The target was the type I restriction enzyme HsdR N-terminal domain-containing protein from Arachidicoccus: MLEIQFPEPDFRFQGDQGQEMIWDTIRRKWVRLTPEEWVRQNFVRFLTGGMGYPPSLIAIEKQIRLGEMSKRFDIAVYYNTKPWLVIECKEPDVAIDQKVLEQILRYNSRLTATYLVLTNGYQHFGWEIQSGGFKLLQALPDWPSNL

The starting binder was an antibody Fv: VH: QVQLVQSGAEVKKPGSSVKVSCKASGGTLRFHVVGWVRQAPGQGLEWVGSVDTLFGTTNYARKFQGRVTITADKSSNIAYMELTSLRFEDTAVYYCARRGRHPTNDNQYTLTRAFDVWGQGTTVTVSS VL: QSALTQPPSASGSPGQSVTISCTGTYNDVELSNYVSWYQQHAGKVPKLMIFEVSKRPSGVPDRFSGSKSGNTASLTVSGLQAEDEADYYCSSYALSFGLVVFGGGTKLTVL

Predicted starting complex, target first:
């Protein structure tokens, strides 16, 4: 399990209680505020602020061709014009147990990205994708460019 | 419009534990941070800790780390503070409070870093 | 162990102005730009009067003002009224760690 501390929330909101929208700085639009969207926005903020990932290389809810499959991931991070780290977000009410972990790995067994992450906002799991399987991560990878 | 209603006063023996509840009405605690602040008799305000109600993640004042657990019940809009190994000096009024939002434009808001809605307080007395 | 120092008391006559200071005192907790001020009447719950150094919530009179210079924040109550007699607490929020610190409080007496 990855140890991730989200930065203190610092977001813009619009609308009345129960109909609230949150500003998405990646997609540059207002999106409906749901428990899953809260996970997604906090994770993006951790990537850009906490880990220094370039915002311009992050896509949200974009359909991506990954090897033989085309799949929509909640968050995708690109490196050298290819998907490098892909993230699936679940709302916090979805506990991540062994059955959920096995299902996510089986469903993603043909990914060609380098890394896969699963999060519900307080449980975080990551894998390096290798020929022949998945290697459990101890930490998110640092952004590879230092130039 | 949002109100925070806390559980009733408690009398506890030294070495025991207390769990105080804080329930929102007229609104929600989802997507908010709830803090706990105590005030001993004749003393000032002291922050105990806070919880992100959706993730259940916490920050505690160093003085209370190891003795306090702050939680949130996502389905019923309730936050809790449990303090263990009670001492006489833990006698205080314990407040819950929600971090606020302030308007920036018509119908738009940002988060404050201040507590704008306070519960009525719960008196905890540690007595032998 | 408050990292924020306030004078224990302050006083003024009706119609005058009173300023209450709040100074950061420890190396590991600094007075930030997220300074708040709370008013507490005897036996009542605290009420937010100022946030982010100088901003007023809706319903707080403009005779309450806040400022900050260096490591010292100030609350100024102008046009002092009898109902302003209360305890006043400053608070600082450390964004990087999500930590909150309160000052020791100032008892404001209206003479």
């Amino acid at each position: 399990m990855l140890e991730i501390q989200f930065p203190e929330p610092d977001f813009r909101f619009q609308g009345d209680q129960g109909q609230e929208m949150i500003w998405d700085t990646i997609r540059r639009k207002w999106v409906r505020l749901t428990p899953e969207e809260w996970v997604r926005q906090n994770f993006v903020r951790f990537l850009t602020g906490g880990m220094g990932y370039p915002p311009s290389l992050i896509a949200i809810e974009k359909q991506i061709r990954l090897g033989e499959m085309s799949k929509r991931f909640d968050i995708a991070v690109y490196y050298n014009t290819k998907p490098w780290l892909v993230i699936e977000c679940k709302e916090p009410d979805v506990a991540i147990d062994q059955k959920v972990l096995e299902q996510i790995l089986r469903y993603n067994s043909r990914l060609t990205a380098t890394y896969l992450v699963l999060t519900n906002g307080y449980q975080h799991f990551g894998w390096e994708i290798q020929s022949g399987g998945f290697k459990l991560l101890q930490a998110l990878p640092d952004w590879p460019s230092n130039l | 419009q949002v109100q925070l209603v806390q559980s009733g006063a408690e009398v506890k023996k030294p070495g025991s534990s207390v769990k105080v509840s804080c329930k929102a009405s007229g609104g929600t605690l989802r997507f908010h941070v709830v803090g706990w602040v105590r005030q001993a008799p004749g003393q000032g305000l002291e922050w105990v800790g806070s919880v992100d109600t959706l993730f259940g993640t916490t920050n505690y004042a160093r003085k209370f780390q190891g003795r306090v657990t702050i939680t949130a019940d996502k389905s019923s809009n309730i936050a809790y503070m449990e303090l263990t190994s009670l001492r006489f000096e833990d006698t205080a009024v314990y407040y819950c409070a929600r971090r606020g939002r302030h308007p920036t434009n018509d119908n738009q808001y940002t988060l404050t870093r201040a507590f704008d809605v306070w519960g009525q307080g719960t008196t905890v007395t540690v007595s032998s | 162990q408050s990292a924020l120092t306030q004078p224990p008391s302050a006083s003024g006559s009706p119609g005058q102005s009173v300023t209450i200071s709040c100074t950061g005192t420890y190396n590991d907790v600094e007075l930030s730009n997220y300074v708040s001020w709370y008013q507490q009447h005897a036996g009542k719950v605290p009420k937010l009067m100022i946030f982010e150094v100088s901003k007023r919530p809706s319903g707080v009179p403009d005779r309450f003002s806040g400022s900050k210079s260096g490591n010292t924040a100030s609350l100024t109550v102008s046009g002092l009224q009898a109902e302003d007699e209360a305890d006043y607490y400053c608070s600082s929020y450390a964004l990087s760690f999500g930590l909150v610190v309160f000052g020791g409080g100032t008892k404001l007496t209206v003479l």

The site combined a helical patch around target P35, W38, V39 and N42, strand residues including F13, Q14 and W30, and loops bearing the acidic E8, D10 and E20. In the starting design, heavy F31, L54 and F55 covered the helical patch. CDR-H3 ran alongside target F13 and reached the acidic residues with its arginines, while light Y93 and L95 met target E8.

Binder residues are labelled heavy or light and numbered sequentially along each chain. All structures, and all gains, losses and ties in binding, were computational estimates rather than measurements.

## Mutant 1: heavy R101Y

Heavy R101Y, placed in the starting design, shifted predicted binding very unfavorably. The arginine, in CDR-H3, had formed a salt bridge with target E20, and the mutant could not be placed on the target with any confidence. Tyrosine carries no positive charge, so the loss of charge pairing was a likely cause. The arginine was kept.

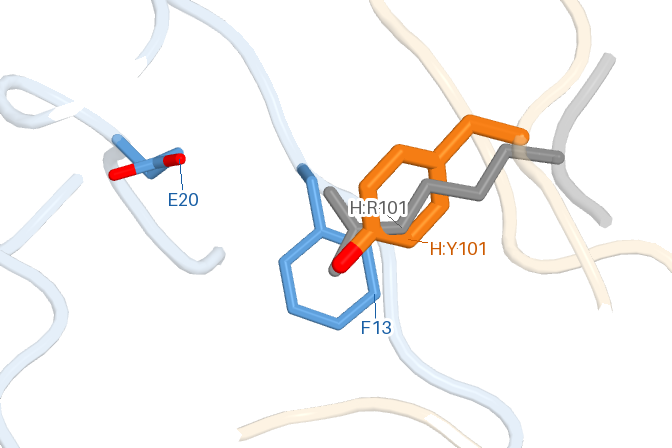
Heavy R101Y near target F13 and E20, with the old side chain in gray, the new one in orange and target residues in blue. These views use one predicted model apiece and draw its polar contacts as dashes; only those that persist from model to model count as bonds in the text.

## Mutant 2: heavy G26D+G27N+F55W

With heavy G26D+G27N+F55W, the binder was predicted to bind far less tightly than the starting design, and no reliable complex emerged. Both CDR-H1 glycines had only grazed target Q17, whereas heavy F55, in CDR-H2, had nestled among target F6, W38, V39, N42, P92 and G121. Tryptophan may have been too bulky for that pocket, although replacing the glycines could also have strained their loop. The mutations were not tested separately, and none was kept.

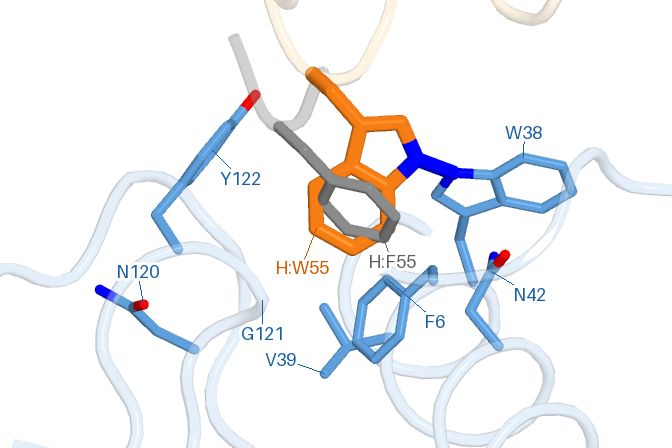
Heavy F55W with target F6, W38, V39, N42, N120, G121 and Y122.

## Mutant 3: heavy D52R

Heavy D52R improved predicted binding over the starting design. The CDR-H2 aspartate had made only glancing contact with target W38. The arginine hydrogen-bonded to target N42 and the backbone of target P7. Elsewhere, heavy T110 gained a hydrogen bond to the backbone of target F11, and heavy R113 settled against target P9, although light E52 came near the like-charged target D10.

A long hydrogen-bond donor probably suited this position because it could reach acceptors that aspartate could not use, and its positive charge complemented an acidic neighborhood. This mutant became the best design so far.

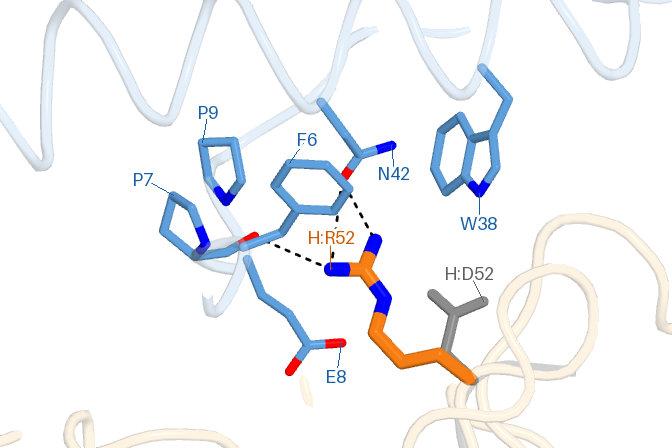
Heavy D52R with target F6, P7, E8, P9, W38 and N42.

## Mutant 4: heavy F31L

Heavy F31L, introduced into the best design so far, moved predicted binding sharply in the unfavorable direction. The CDR-H1 phenylalanine had lain against target L33, T34, P35 and W38. The leucine instead met target F13 and E20, and the whole binder shifted. Heavy L54 lost target P35 and P92, and heavy F55 lost target F6.

New contacts, including a salt bridge from heavy R30 to target E20, did not compensate. Leucine is hydrophobic too, so the broad, flat ring was probably what had held the binder in register. The mutation was dropped.

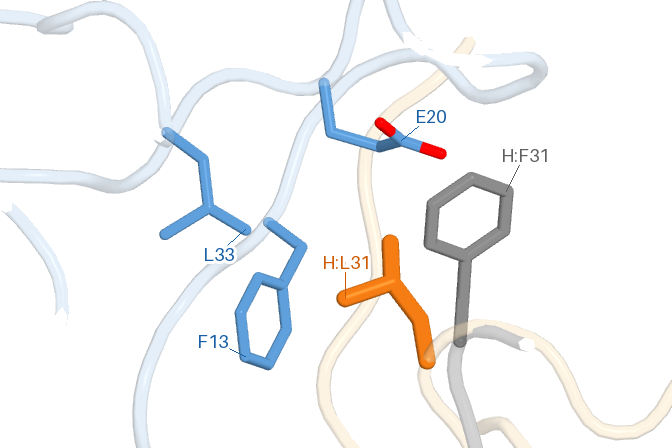
Heavy F31L with target F13, E20 and L33, the old binder overlaid on the new pose.

## Mutant 5: heavy F31Y+P103Y+Q108T

With heavy F31Y+P103Y+Q108T, the binder was predicted to bind more tightly than the best design so far. Heavy Y31 preserved an aromatic ring against target L33, T34 and W38, though no longer against P35. In CDR-H3, position 103 made no lasting target contact as either residue. Heavy Q108 had rested on target Q14 and W30; threonine kept the W30 contact and hydrogen-bonded to Q14.

The surrounding loop also adjusted. Heavy R101 left target F13 and exchanged its salt bridge with E20 for one with D16. Heavy N107 lost its backbone hydrogen bond to target G15 but, along with heavy Y109, gained packing on target Q14. A closer fit around Q14 may have helped, but no single mutation could be credited. All three were carried forward with heavy D52R as the best design so far.

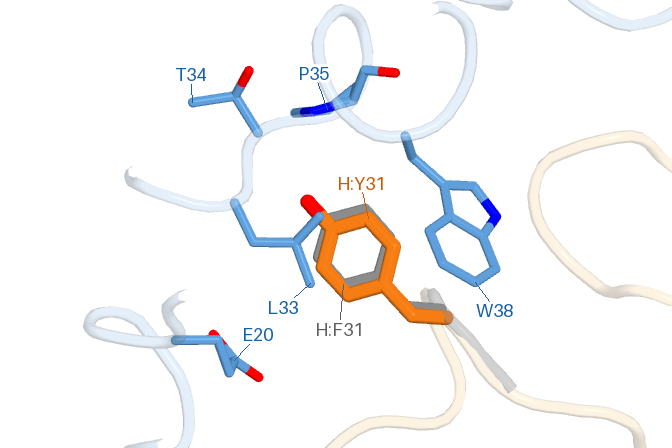
Heavy F31Y with target E20, L33, T34, P35 and W38.

## Mutant 6: heavy G27Q+R99K+T108K

Heavy G27Q+R99K+T108K had essentially no effect on predicted binding. Position 27 still only brushed target Q17, and lysine at 99, in CDR-H3, retained the salt bridge to target E8. Heavy K108 gave up the hydrogen bond to target Q14 but lay against Q14 and W30.

Heavy N107 and Y109 lost their packing on target Q14, while heavy T57 reached target Y122 and heavy N59 hydrogen-bonded to target Q5. Gains and losses may have balanced, and either basic residue seemed able to serve at 99. The mutations were not adopted.

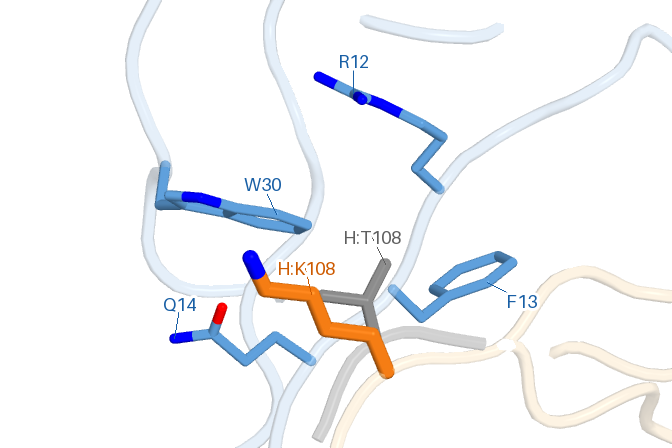
Heavy T108K with target R12, F13, Q14 and W30.

## Mutant 7: heavy G26S

Heavy G26S left predicted binding about where it was. In the best design so far, the glycine had no persistent target contact, and serine merely skimmed target Q17. This edge of CDR-H1 apparently offered a small polar group little to grip, and glycine stayed.

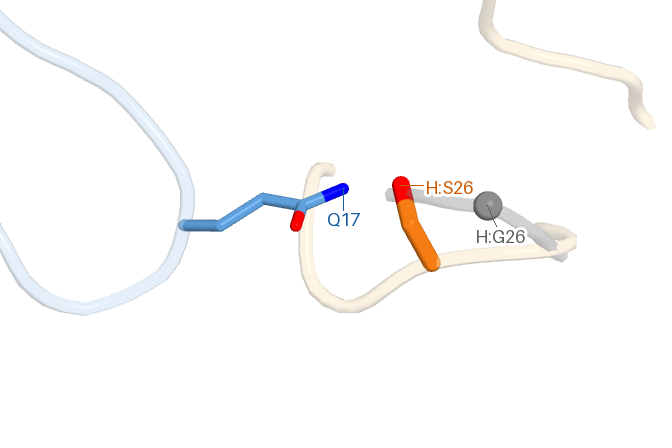
Heavy G26S beside target Q17.

## Mutant 8: heavy L111Y

With heavy L111Y, the binder was expected to bind about as tightly as before. Leucine and tyrosine both packed on target F13 from CDR-H3. The larger ring found no additional partner, suggesting that leucine already supplied the useful nonpolar contact. Leucine was retained.

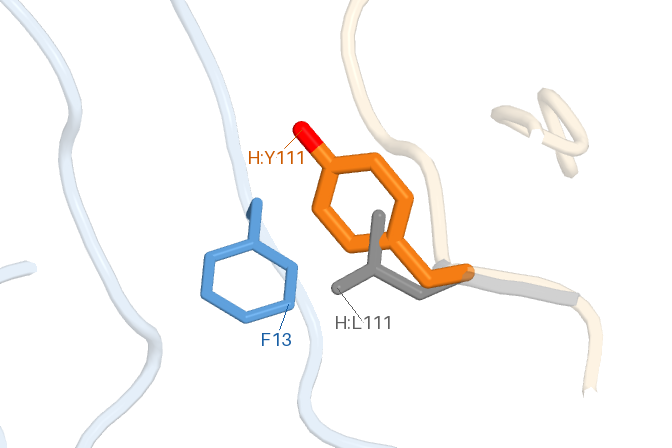
Heavy L111Y beside target F13.

## Mutant 9: light V29I

Light V29I made no appreciable difference to predicted binding. Neither side chain at this CDR-L1 position stayed in contact with the target, so the extra carbon presumably had nothing there to pack against. The mutation was set aside.

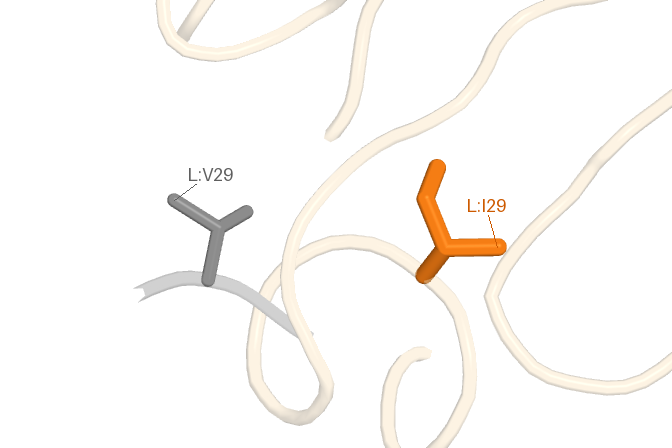
Light V29I, the old binder overlaid on the new pose, with no target residue near enough to draw.

## Mutant 10: light E30G

Light E30G, placed in the best design so far, left computed binding essentially unchanged. This CDR-L1 position lay off the interface with either residue, which probably explained why removing a negative charge brought no benefit against an acidic site. Heavy T28 lost its packing on target Q17 without evident cost. Glutamate remained.

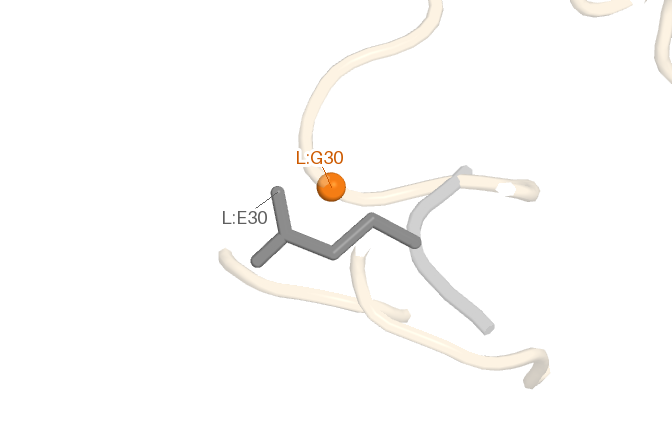
Light E30G, with no target residue near enough to draw.

## Mutant 11: heavy L111Y plus light A94I+L95I

With heavy L111Y and light A94I+L95I, the modelled binder held the target about as tightly as the best design so far. Heavy Y111 again rested on target F13. In CDR-L3, position 94 remained out of contact, while isoleucine at 95 packed on target E8, which leucine had only grazed. Heavy T108 also gained contact with target R12. Added nonpolar contact with charged residues may have been worth little, and the mutations were not kept.

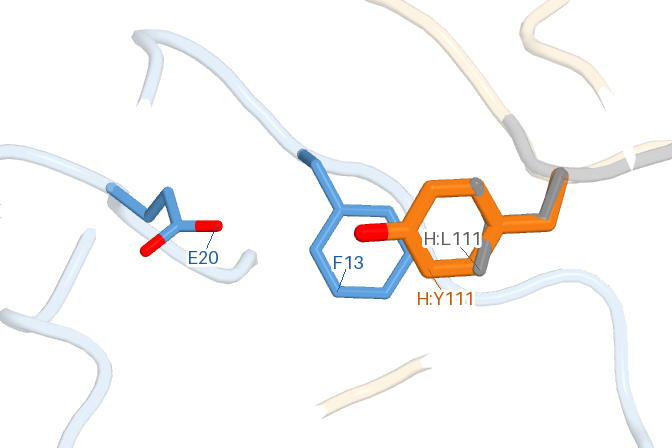
Heavy L111Y with target F13 and E20.

## Mutant 12: heavy H102Y+L111Y+D116A

Heavy H102Y+L111Y+D116A neither improved nor weakened predicted binding noticeably. CDR-H3 positions 102 and 116 had no consistent target contact before or after, and position 111 kept its contact with target F13. Heavy Y31 picked up target P35, while heavy T28 and N107 lost packing on target Q17 and Q14, respectively. These exchanges seemed to amount to little, and the best design so far stood.

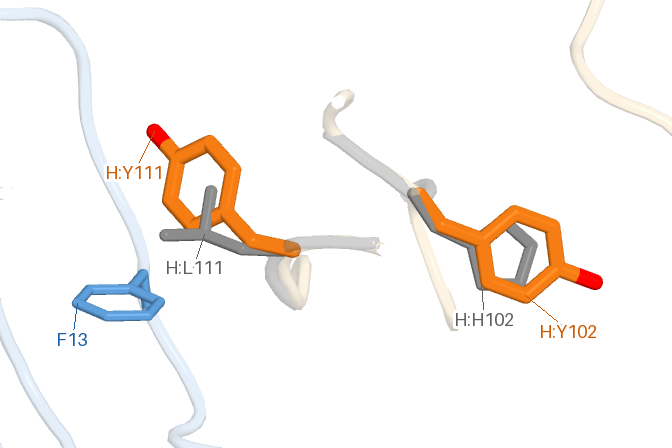
Heavy L111Y and H102Y, shown with target F13.

## Mutant 13: heavy G26Y+N107Y+Y109D

Heavy G26Y+N107Y+Y109D shifted predicted binding strongly for the worse, leaving no dependable model of the complex. Heavy G26 had been out of contact, and heavy N107 had packed on target Q14. Heavy Y109 had done much more, pairing backbone to backbone with target F13, packing on F13 and Q14, and hydrogen-bonding to the backbone of G15.

Aspartate could in principle keep the backbone pairing, but it removed the ring and brought negative charge toward an acidic surface. That was a plausible cause, although either new tyrosine could have contributed. All three mutations were discarded.

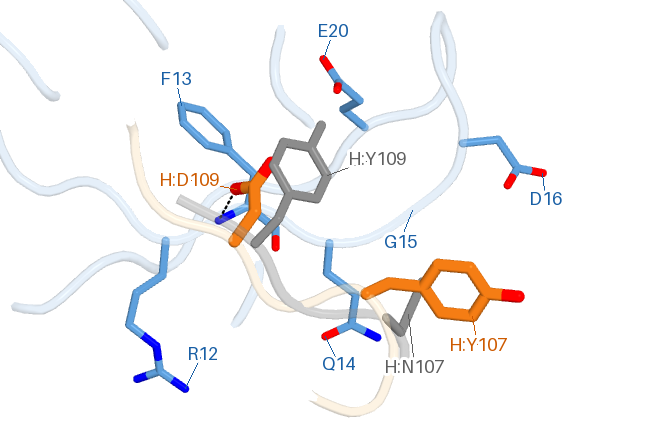
Heavy Y109D and N107Y with target R12, F13, Q14, G15, D16 and E20.

## Mutant 14: heavy G26L+Y31R+F55L

With heavy G26L+Y31R+F55L, the binder was predicted to bind less tightly. Position 26 remained out of contact. Heavy R31 kept target L33 and W38 and formed a salt bridge with E20, but lost T34. Heavy L55 kept target F6, W38 and N42 but lost V39, P92 and G121.

The backbones of heavy L54 and L55 gained hydrogen bonds to target Y122, while heavy L54 lost target P35 and heavy R101 lost its salt bridge to target D16. The new polar contacts apparently did not repay the loss of aromatic packing, though the blame could not be divided among the mutations. None was carried forward.

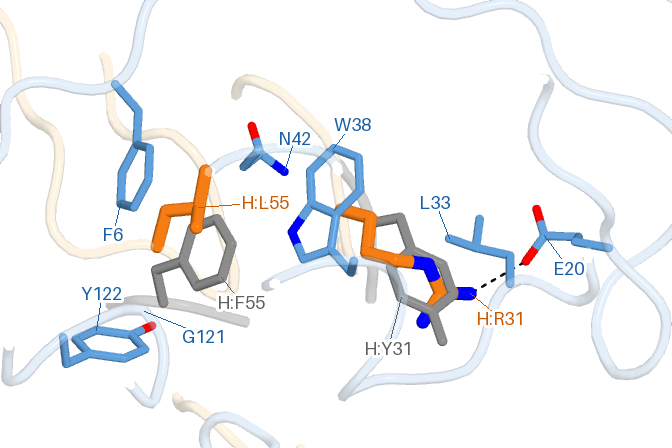
Heavy F55L and Y31R with target F6, E20, L33, W38, N42, G121 and Y122.

## Mutant 15: heavy H102Y

Heavy H102Y on its own had no clear effect on predicted binding. Neither histidine nor tyrosine engaged the target steadily, so even within CDR-H3, a larger ring seemed to add nothing without a partner. Histidine was kept.

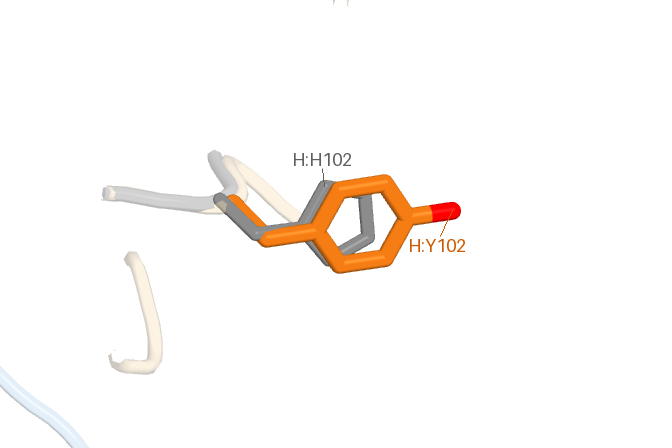
Heavy H102Y, with no target residue near enough to draw.

## What the predictions favored

The best design overall was mutant 5, carrying heavy F31Y+D52R+P103Y+Q108T: VH: QVQLVQSGAEVKKPGSSVKVSCKASGGTLRYHVVGWVRQAPGQGLEWVGSVRTLFGTTNYARKFQGRVTITADKSSNIAYMELTSLRFEDTAVYYCARRGRHYTNDNTYTLTRAFDVWGQGTTVTVSS VL: QSALTQPPSASGSPGQSVTISCTGTYNDVELSNYVSWYQQHAGKVPKLMIFEVSKRPSGVPDRFSGSKSGNTASLTVSGLQAEDEADYYCSSYALSFGLVVFGGGTKLTVL

Its interface was modelled with confidence, and its predicted binding was far better than that of the starting design.

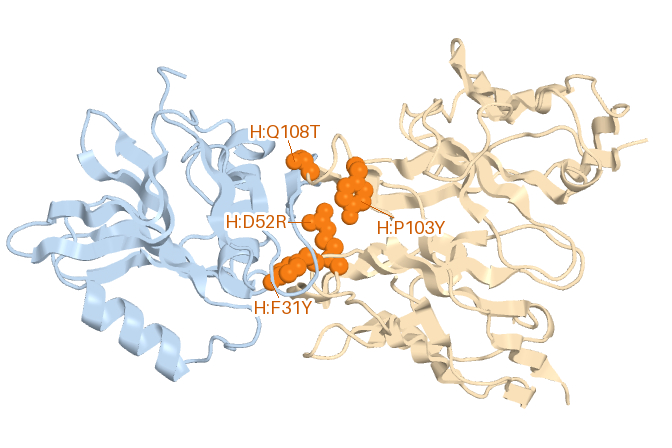
The final complex, with the target in pale blue, the binder in pale orange and side chains that differ from the start as orange spheres.

The predictions favored aromatic cover of the patch around target W38: phenylalanine or tyrosine at heavy 31 and phenylalanine at heavy 55, with heavy L54 alongside. They also favored positive charge facing the acidic loops. Heavy R52, the only gain traced to a single mutation, ended with a salt bridge to target E8 and a hydrogen bond to the F6 backbone. Heavy R99, R101 and R113 paired with target E8, D16 and D10, respectively, and light Y93 hydrogen-bonded to target E8.

Along the target strand, the favored design used heavy Y109 for backbone pairing and ring packing, and heavy T108 to meet target Q14 and W30. There was apparent latitude for lysine at heavy 99 and 108, and for tyrosine at heavy 111.

The predictions argued against leucine at heavy 31 and tyrosine in place of heavy R101. Less certainly, because they were tested only in combinations, they disfavored arginine at heavy 31, tryptophan or leucine at heavy 55, and tyrosine at heavy 107 or aspartate at heavy 109. Single mutations at the fringe of the interface or outside it brought no predicted gain.